Interviewer: The target is a YARHG domain-containing protein from Leptotrichia, possibly just one domain of it, and the binder is a nanobody.

Target sequence: MNENSSSTTVNGSNDFNSNLDLNDLHKLINEVNSGDDSSLSNYIKADLRILRNMVFAEKGFRIQKAGLKEYFEQKSWYNPYIDNQNDISLNIKEKRFLKAVQKYEEN

Starting nanobody: EVQLVESGGGLVQAGGSLRLFCAASGFTLDNQLVAWLRQAPGKRREWVALIRDDGSTKYADSVKDRFTISRDNAKNTVSLQMNSLKPEDTAIYFCARHSSSGNPLWGQGTQVTVSS

Structure prediction before any mutation:
Amino acid sequence: MNENSSSTTVNGSNDFNSNLDLNDLHKLINEVNSGDDSSLSNYIKADLRILRNMVFAEKGFRIQKAGLKEYFEQKSWYNPYIDNQNDISLNIKEKRFLKAVQKYEEN
Amino acid sequence: EVQLVESGGGLVQAGGSLRLFCAASGFTLDNQLVAWLRQAPGKRREWVALIRDDGSTKYADSVKDRFTISRDNAKNTVSLQMNSLKPEDTAIYFCARHSSSGNPLWGQGTQVTVSS
């Protein structure tokens, strides 16, 4: 589920909301877990990619994909120490959020 | 109430050794992934080593074969044995605990200074 491939650099760098941060992520996680994922349809795919990767970045995962790496390196809370996705433990709210984001990101 | 506290830092000559400790209070470190990171002046915090819940370990290439991470569940600590220290190892060393229930928990750090 993390984004360590190079495919997003062009799209993510030019089209994303530069102000997306933890408050946005946590608000959306709460909305999805209250049963309403419809606000995700208001985000372009580049922003959804940022939100998906932010779940992992907040938990200490190292984002290596160009563009996304630089995005998260600007965040004071970003201190990565896990290189293997299998070492990231997600709770149920995070898993539900990622599934919802994937739905809108794929369509 | 719930915290990690690092200790064991200090001043050491190049080639020397230090052992750092990461002690948990208010919770147990059993079955949790624990990592050591370090931050040199003017640099970003970088990962050094981790120990998984099953006891398996992983090291950054820059410290491999010189540093050893280990867990002591009876003392509720994780330690970092640092041998063959170099001036480049000078940094504030932090421990972190990874958990599914929330963001990583960080200690406040301990200073290691390696003089030539």

Where is the site?

Designer: It spans helices and loops, including target Glu58, Lys59 and much of the stretch from Trp77 to Asn91. Numbering is sequential along each chain, not by an antibody scheme. All structures and binding changes here are computed predictions, not observations. Each trial mutates the parent sequence, meaning the best design so far.

Interviewer: In the binder's CDR3, Ser99 hydrogen-bonds through its backbone to target Lys59. Which way does binding move with S99L?

Designer: Sharply downward, in the prediction. No reliable binding pose emerges. Leucine keeps the same backbone groups, so its bulk may instead disturb the shape of the loop.

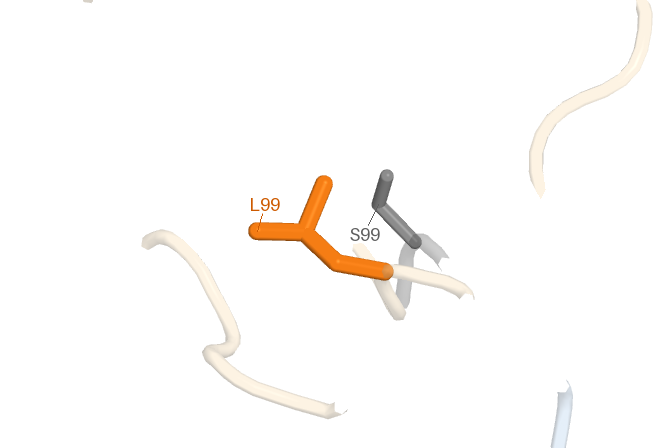
S99L is laid onto the parent's pose, old side chain gray and new orange, with no target residue (blue in other close-ups) near enough to draw. These views use one predicted model apiece and draw its polar contacts as dashes; the text follows the consensus of the predictions, so the two can differ.

Interviewer: Binder His98 hydrogen-bonds to the backbone of target Lys59, Asp87 and Ser89, and rests against Tyr81, Ile82 and Ile88. Should we expect H98F to improve things?

Designer: No, expect a steep decline. The binder cannot be placed with confidence. Phenylalanine offers a ring but lacks histidine's nitrogens, probably leaving target backbone groups without partners.

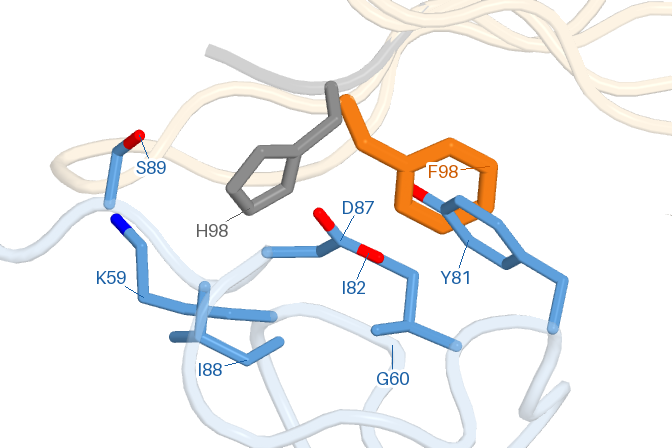
H98F is overlaid on the parent's pose among target residues including Lys59, Tyr81, Asp87 and Ser89.

Interviewer: Say we put G102D into CDR3, where the glycine just grazes target Lys59. Gain, loss or no real change?

Designer: No real change is predicted, so the parent sequence stays. The backbone of Asp102 hydrogen-bonds to target Lys59, while binder His98 loses its bond to target Asp87. The two may cancel out.

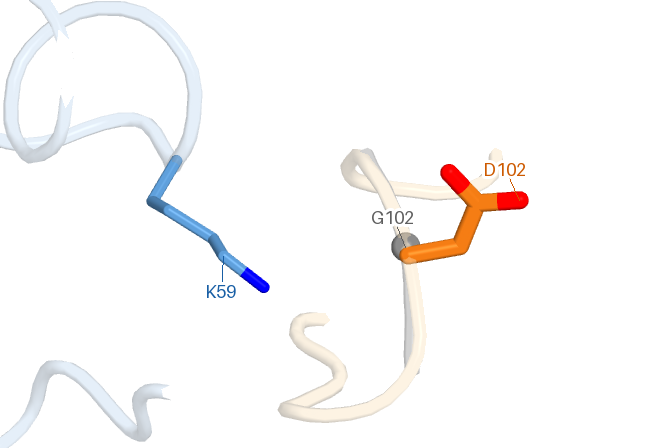
G102D is shown with target Lys59.

Interviewer: Asp53, in CDR2, has no lasting contact with the target. Is D53P harmful or helpful?

Designer: Helpful, by the prediction, and it joins the parent sequence. Pro53 has no lasting contact either, so contacts don't explain this. Proline restricts the backbone and might hold CDR2 in a useful shape.

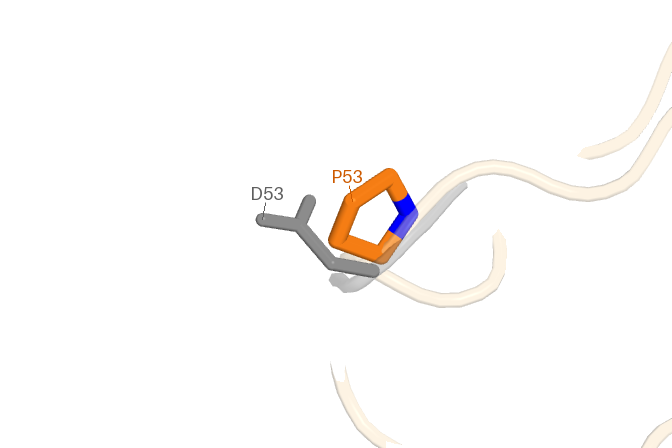
D53P is shown with no target residue near enough to draw.

Interviewer: Binder Ala96 lies against target Tyr81. In which direction does A96P take binding?

Designer: Downward: predicted binding weakens. Pro96 only brushes that tyrosine and the pose shifts, with binder Leu33, Arg45 and His98 losing their packing against target Tyr81, Asn79 and Ile82, respectively. Proline, lacking a backbone amide hydrogen, may distort the base of CDR3.

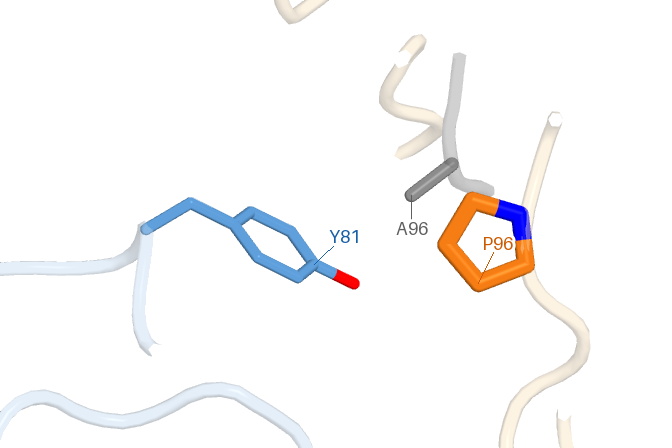
A96P is shown with target Tyr81.

Interviewer: Binder Ser100 sits against target Ser89, and its backbone hydrogen-bonds to target Lys59 and Asn91. If we introduce S100Y, should the binder improve?

Designer: No, expect a decline. Tyr100 leans on target Leu90 and Asn91, but the backbone bonds are gone. Accommodating the large ring probably pulls the loop away from its polar partners.

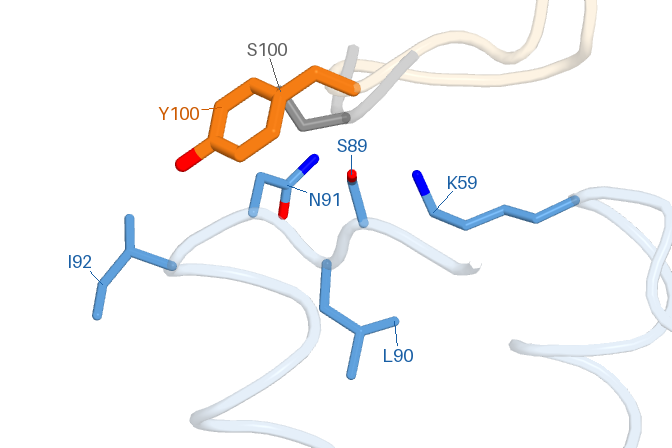
S100Y is shown with target Lys59, Ser89, Leu90, Asn91 and Ile92.

Interviewer: Ala35, in CDR1, contacts target Tyr81. Does A35T bring a gain, a loss or no real change?

Designer: A large predicted loss, with no dependable pose. Threonine adds a branch and a hydroxyl, and the space beside the tyrosine may fit little more than a methyl group.

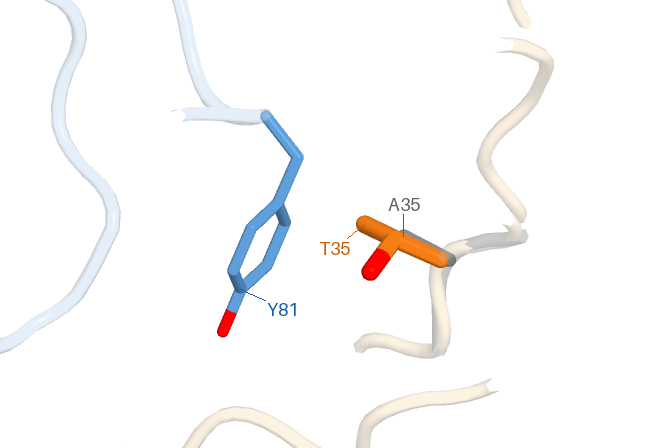
A35T is overlaid on the parent's pose beside target Tyr81.

Interviewer: Binder Pro104 nestles against target Lys59 and Tyr81. Does P104A help or harm?

Designer: It is predicted to do considerable harm. Ala104 keeps only the tyrosine contact. Hydrogen bonds also disappear from binder Arg44, Ser99 and Ser100 to target Glu73, Lys59 and Asn91, respectively. The proline ring seems both to supply packing and to brace CDR3.

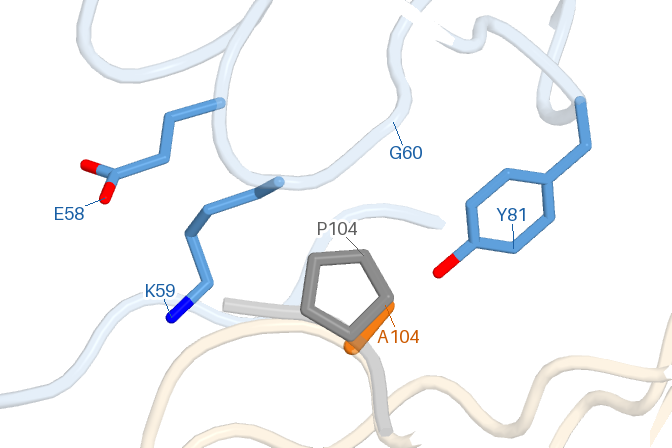
P104A is shown with target Glu58, Lys59, Gly60 and Tyr81.

Interviewer: Binder Asn103 touches target Glu58 and hydrogen-bonds to it. Which way does binding go with N103R?

Designer: Upward: modelled binding improves, and the parent sequence becomes D53P/N103R. Arg103 gives up the hydrogen bond but lies against both target Glu58 and Leu22. No salt bridge appears, so the longer reach is a likelier reason than the charge.

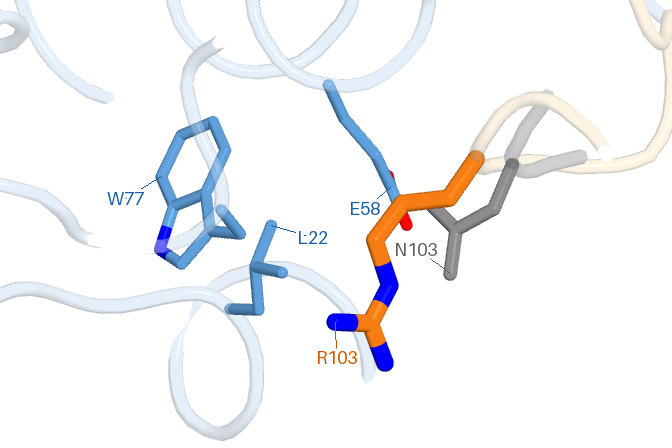
N103R is shown with target Leu22, Glu58 and Trp77.

Interviewer: Binder Arg97 makes only glancing contact with target Tyr81. Should we expect an improvement from R97L?

Designer: No, expect a severe decline. Leu97 is just as marginal a contact, and binder Arg44 stops packing against target Glu73. That hardly explains so large an effect. The arginine may support the nanobody's own structure.

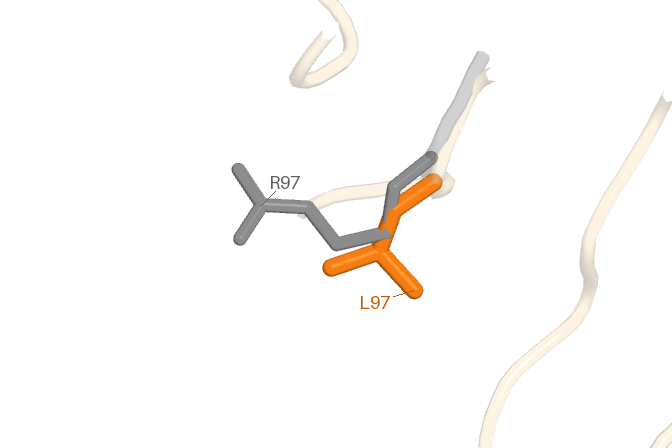
R97L is shown with no target residue close enough to include.

Interviewer: Say we engineer P104R, replacing the binder proline that meets target Lys59 and Tyr81. Gain, loss or neither?

Designer: A heavy loss is predicted, and the pose becomes uncertain. With both a small and a long replacement faring badly, proline's particular shape and rigidity are probably what count.

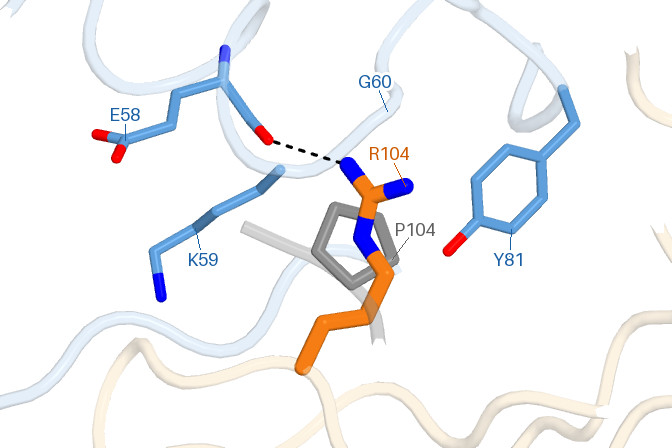
P104R is shown with target Glu58, Lys59, Gly60 and Tyr81.

Interviewer: Leu33, in CDR1, presses against target Ile82 and Asp87. Is L33P helpful or harmful?

Designer: Very harmful, according to the prediction, which finds no convincing placement for the binder. Proline has less reach than leucine and may also disrupt the strand leading to binder Ala35 and Leu37, both of which meet target Tyr81.

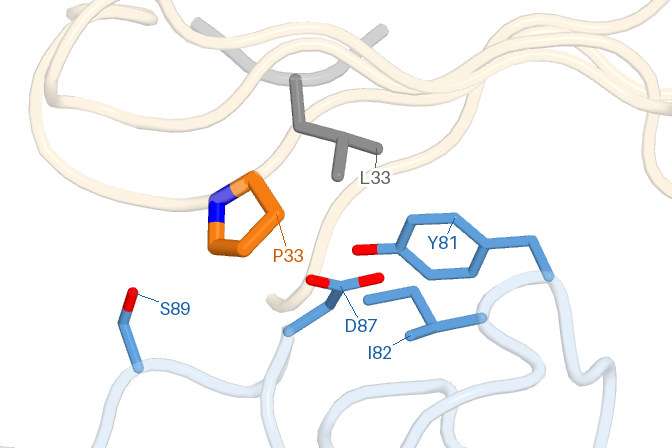
L33P is shown with target Tyr81, Ile82, Asp87 and Ser89.

Interviewer: Binder Ser101 only skims target Lys59 and Asn91. What direction does binding take with S101G?

Designer: Upward, as computed, and the mutation enters the parent sequence. Gly101 itself makes little contact, but binder Ser100 now bonds to target Asn91 backbone to backbone, and the backbone of binder Gly102 gains a hydrogen bond to target Glu94. Glycine's flexibility probably lets its neighbours settle into better positions.

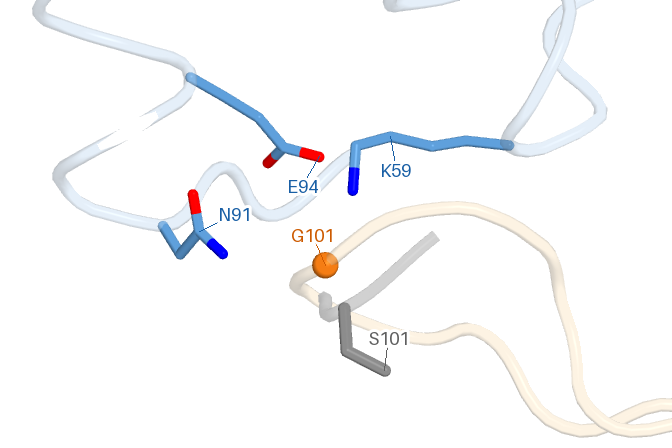
S101G is shown with target Lys59, Asn91 and Glu94.

Interviewer: Arg52, in CDR2, rests against target Asp87 and forms a salt bridge with it. Would R52W improve the binder?

Designer: No, expect a large decline. There is no trustworthy pose. Tryptophan cannot pair charges with the aspartate, and its rigid bulk probably suits this acidic spot poorly.

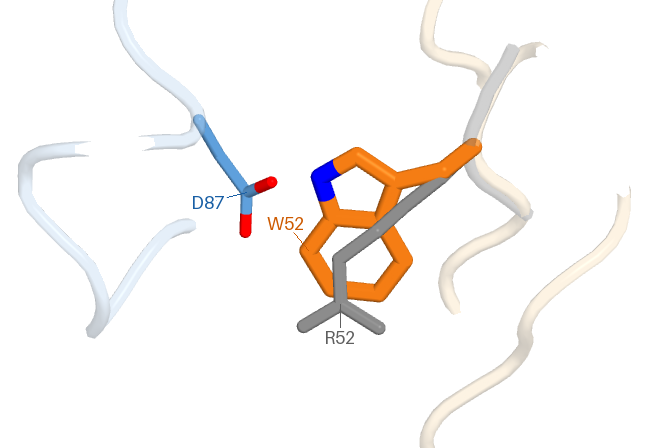
R52W is overlaid on the parent's pose beside target Asp87.

Interviewer: Binder Gly102 now has that backbone bond to target Glu94. With G102V, is there a gain, a loss or no real change?

Designer: A large computed loss. Val102 contacts target Glu58 instead. Binder Ser99 and Ser100 lose their bonds to target Lys59 and Asn91, and binder Arg103 leaves target Leu22. Added packing around target Tyr81 and a bond from binder His98 to target Lys59 don't compensate. Since aspartate is tolerated here, albeit before S101G, the trouble may be valine's branching so close to the backbone.

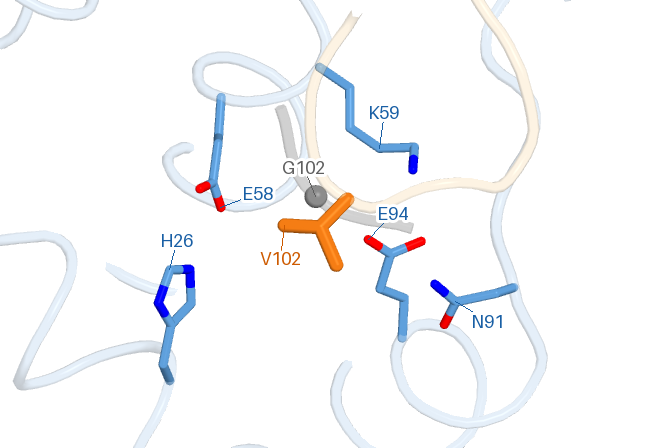
G102V is shown with target His26, Glu58, Lys59, Asn91 and Glu94.

Interviewer: Leu50, in CDR2, scarcely reaches target Tyr81. Is L50V harmful or helpful?

Designer: Harmful, the prediction suggests. Binder Val50 and Leu33 both gain packing against that tyrosine, but binder Arg52 loses its packing against target Asp87. A closer fit at one spot may come at its neighbour's expense.

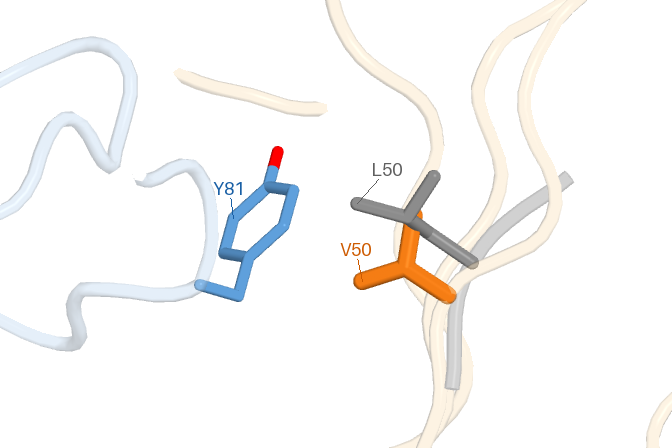
L50V is shown with target Tyr81.

Interviewer: Binder Arg103 lies along target Leu22 and Glu58. Does R103Q move binding up or down?

Designer: Neither direction is predicted, and the parent sequence keeps arginine. Gln103 holds the same contacts, which supports the idea that reach matters more here than positive charge.

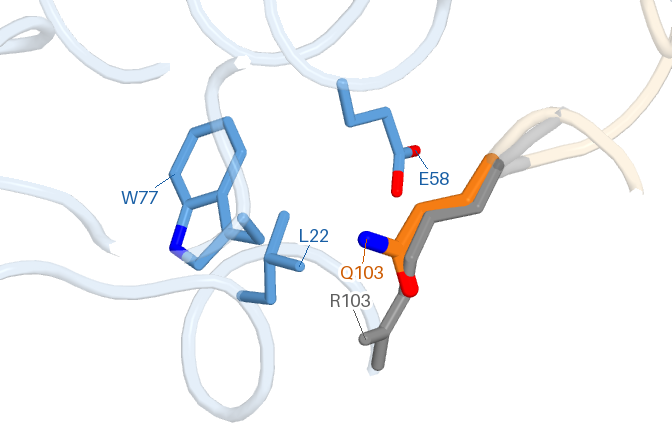
R103Q is shown with target Leu22, Glu58 and Trp77.

Interviewer: The binder's Lys58, in CDR2, forms a salt bridge with target Asp83. If we introduce K58Y, should we expect improvement?

Designer: No, expect a sharp decline. Tyr58 finds no steady partner on the target. Losing the charge pair is the likely cause.

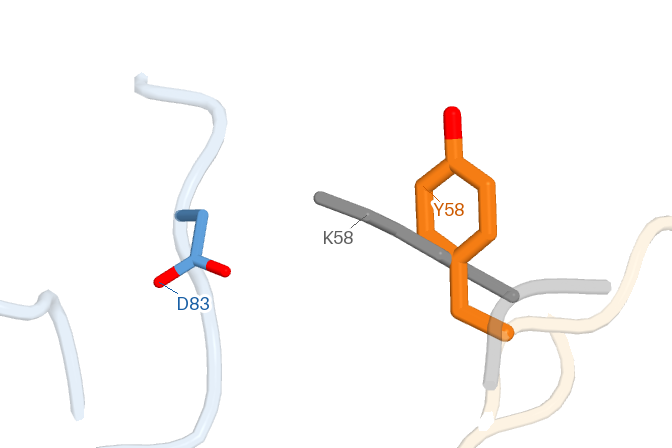
K58Y is shown with target Asp83.

Interviewer: Which design comes out best overall?

Designer: D53P/S101G/N103R. It is predicted to bind far better than the starting nanobody, and its interface is modelled with confidence.

Final sequence: EVQLVESGGGLVQAGGSLRLFCAASGFTLDNQLVAWLRQAPGKRREWVALIRPDGSTKYADSVKDRFTISRDNAKNTVSLQMNSLKPEDTAIYFCARHSSGGRPLWGQGTQVTVSS

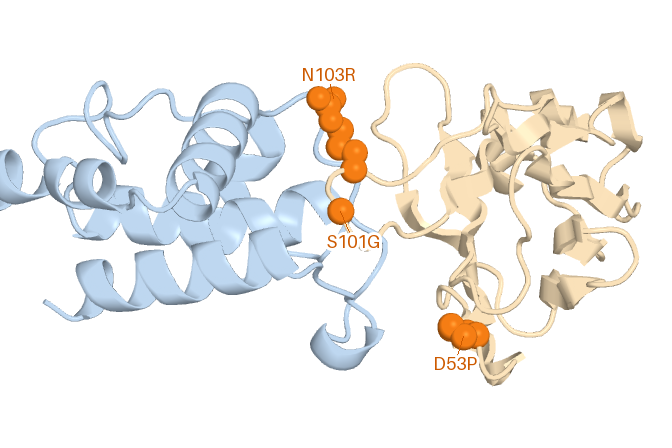
The whole final complex shows the target in pale blue and the binder in pale orange, with the side chains changed by D53P/S101G/N103R as orange spheres.

Interviewer: So what does this target want from a binder?

Designer: The predictions favor a snug, nonpolar surround for target Tyr81, built from binder Ala35, Leu37, Trp47 and Pro104, with Leu33, Leu50 and Ala96 kept nearby. They favor positive side chains at binder positions 52 and 58, facing target Asp87 and Asp83. In the framework, Arg44 bonds to the target's backbone, though no trial tests it.

In CDR3, they favor keeping Arg97, a hydrogen-bonding histidine at 98, and small residues from 99 to 102, including glycine at 101, so that the backbone can reach target Lys59, Asn91 and Glu94. Binder position 103 suits a long side chain such as arginine or glutamine, and position 53 suits proline despite making no steady contact.

They disfavor proline at binder positions 33 and 96, threonine at 35, bulky or branched hydrophobic residues at 99, 100 and 102, replacing Pro104, and trading either salt bridge for an aromatic ring.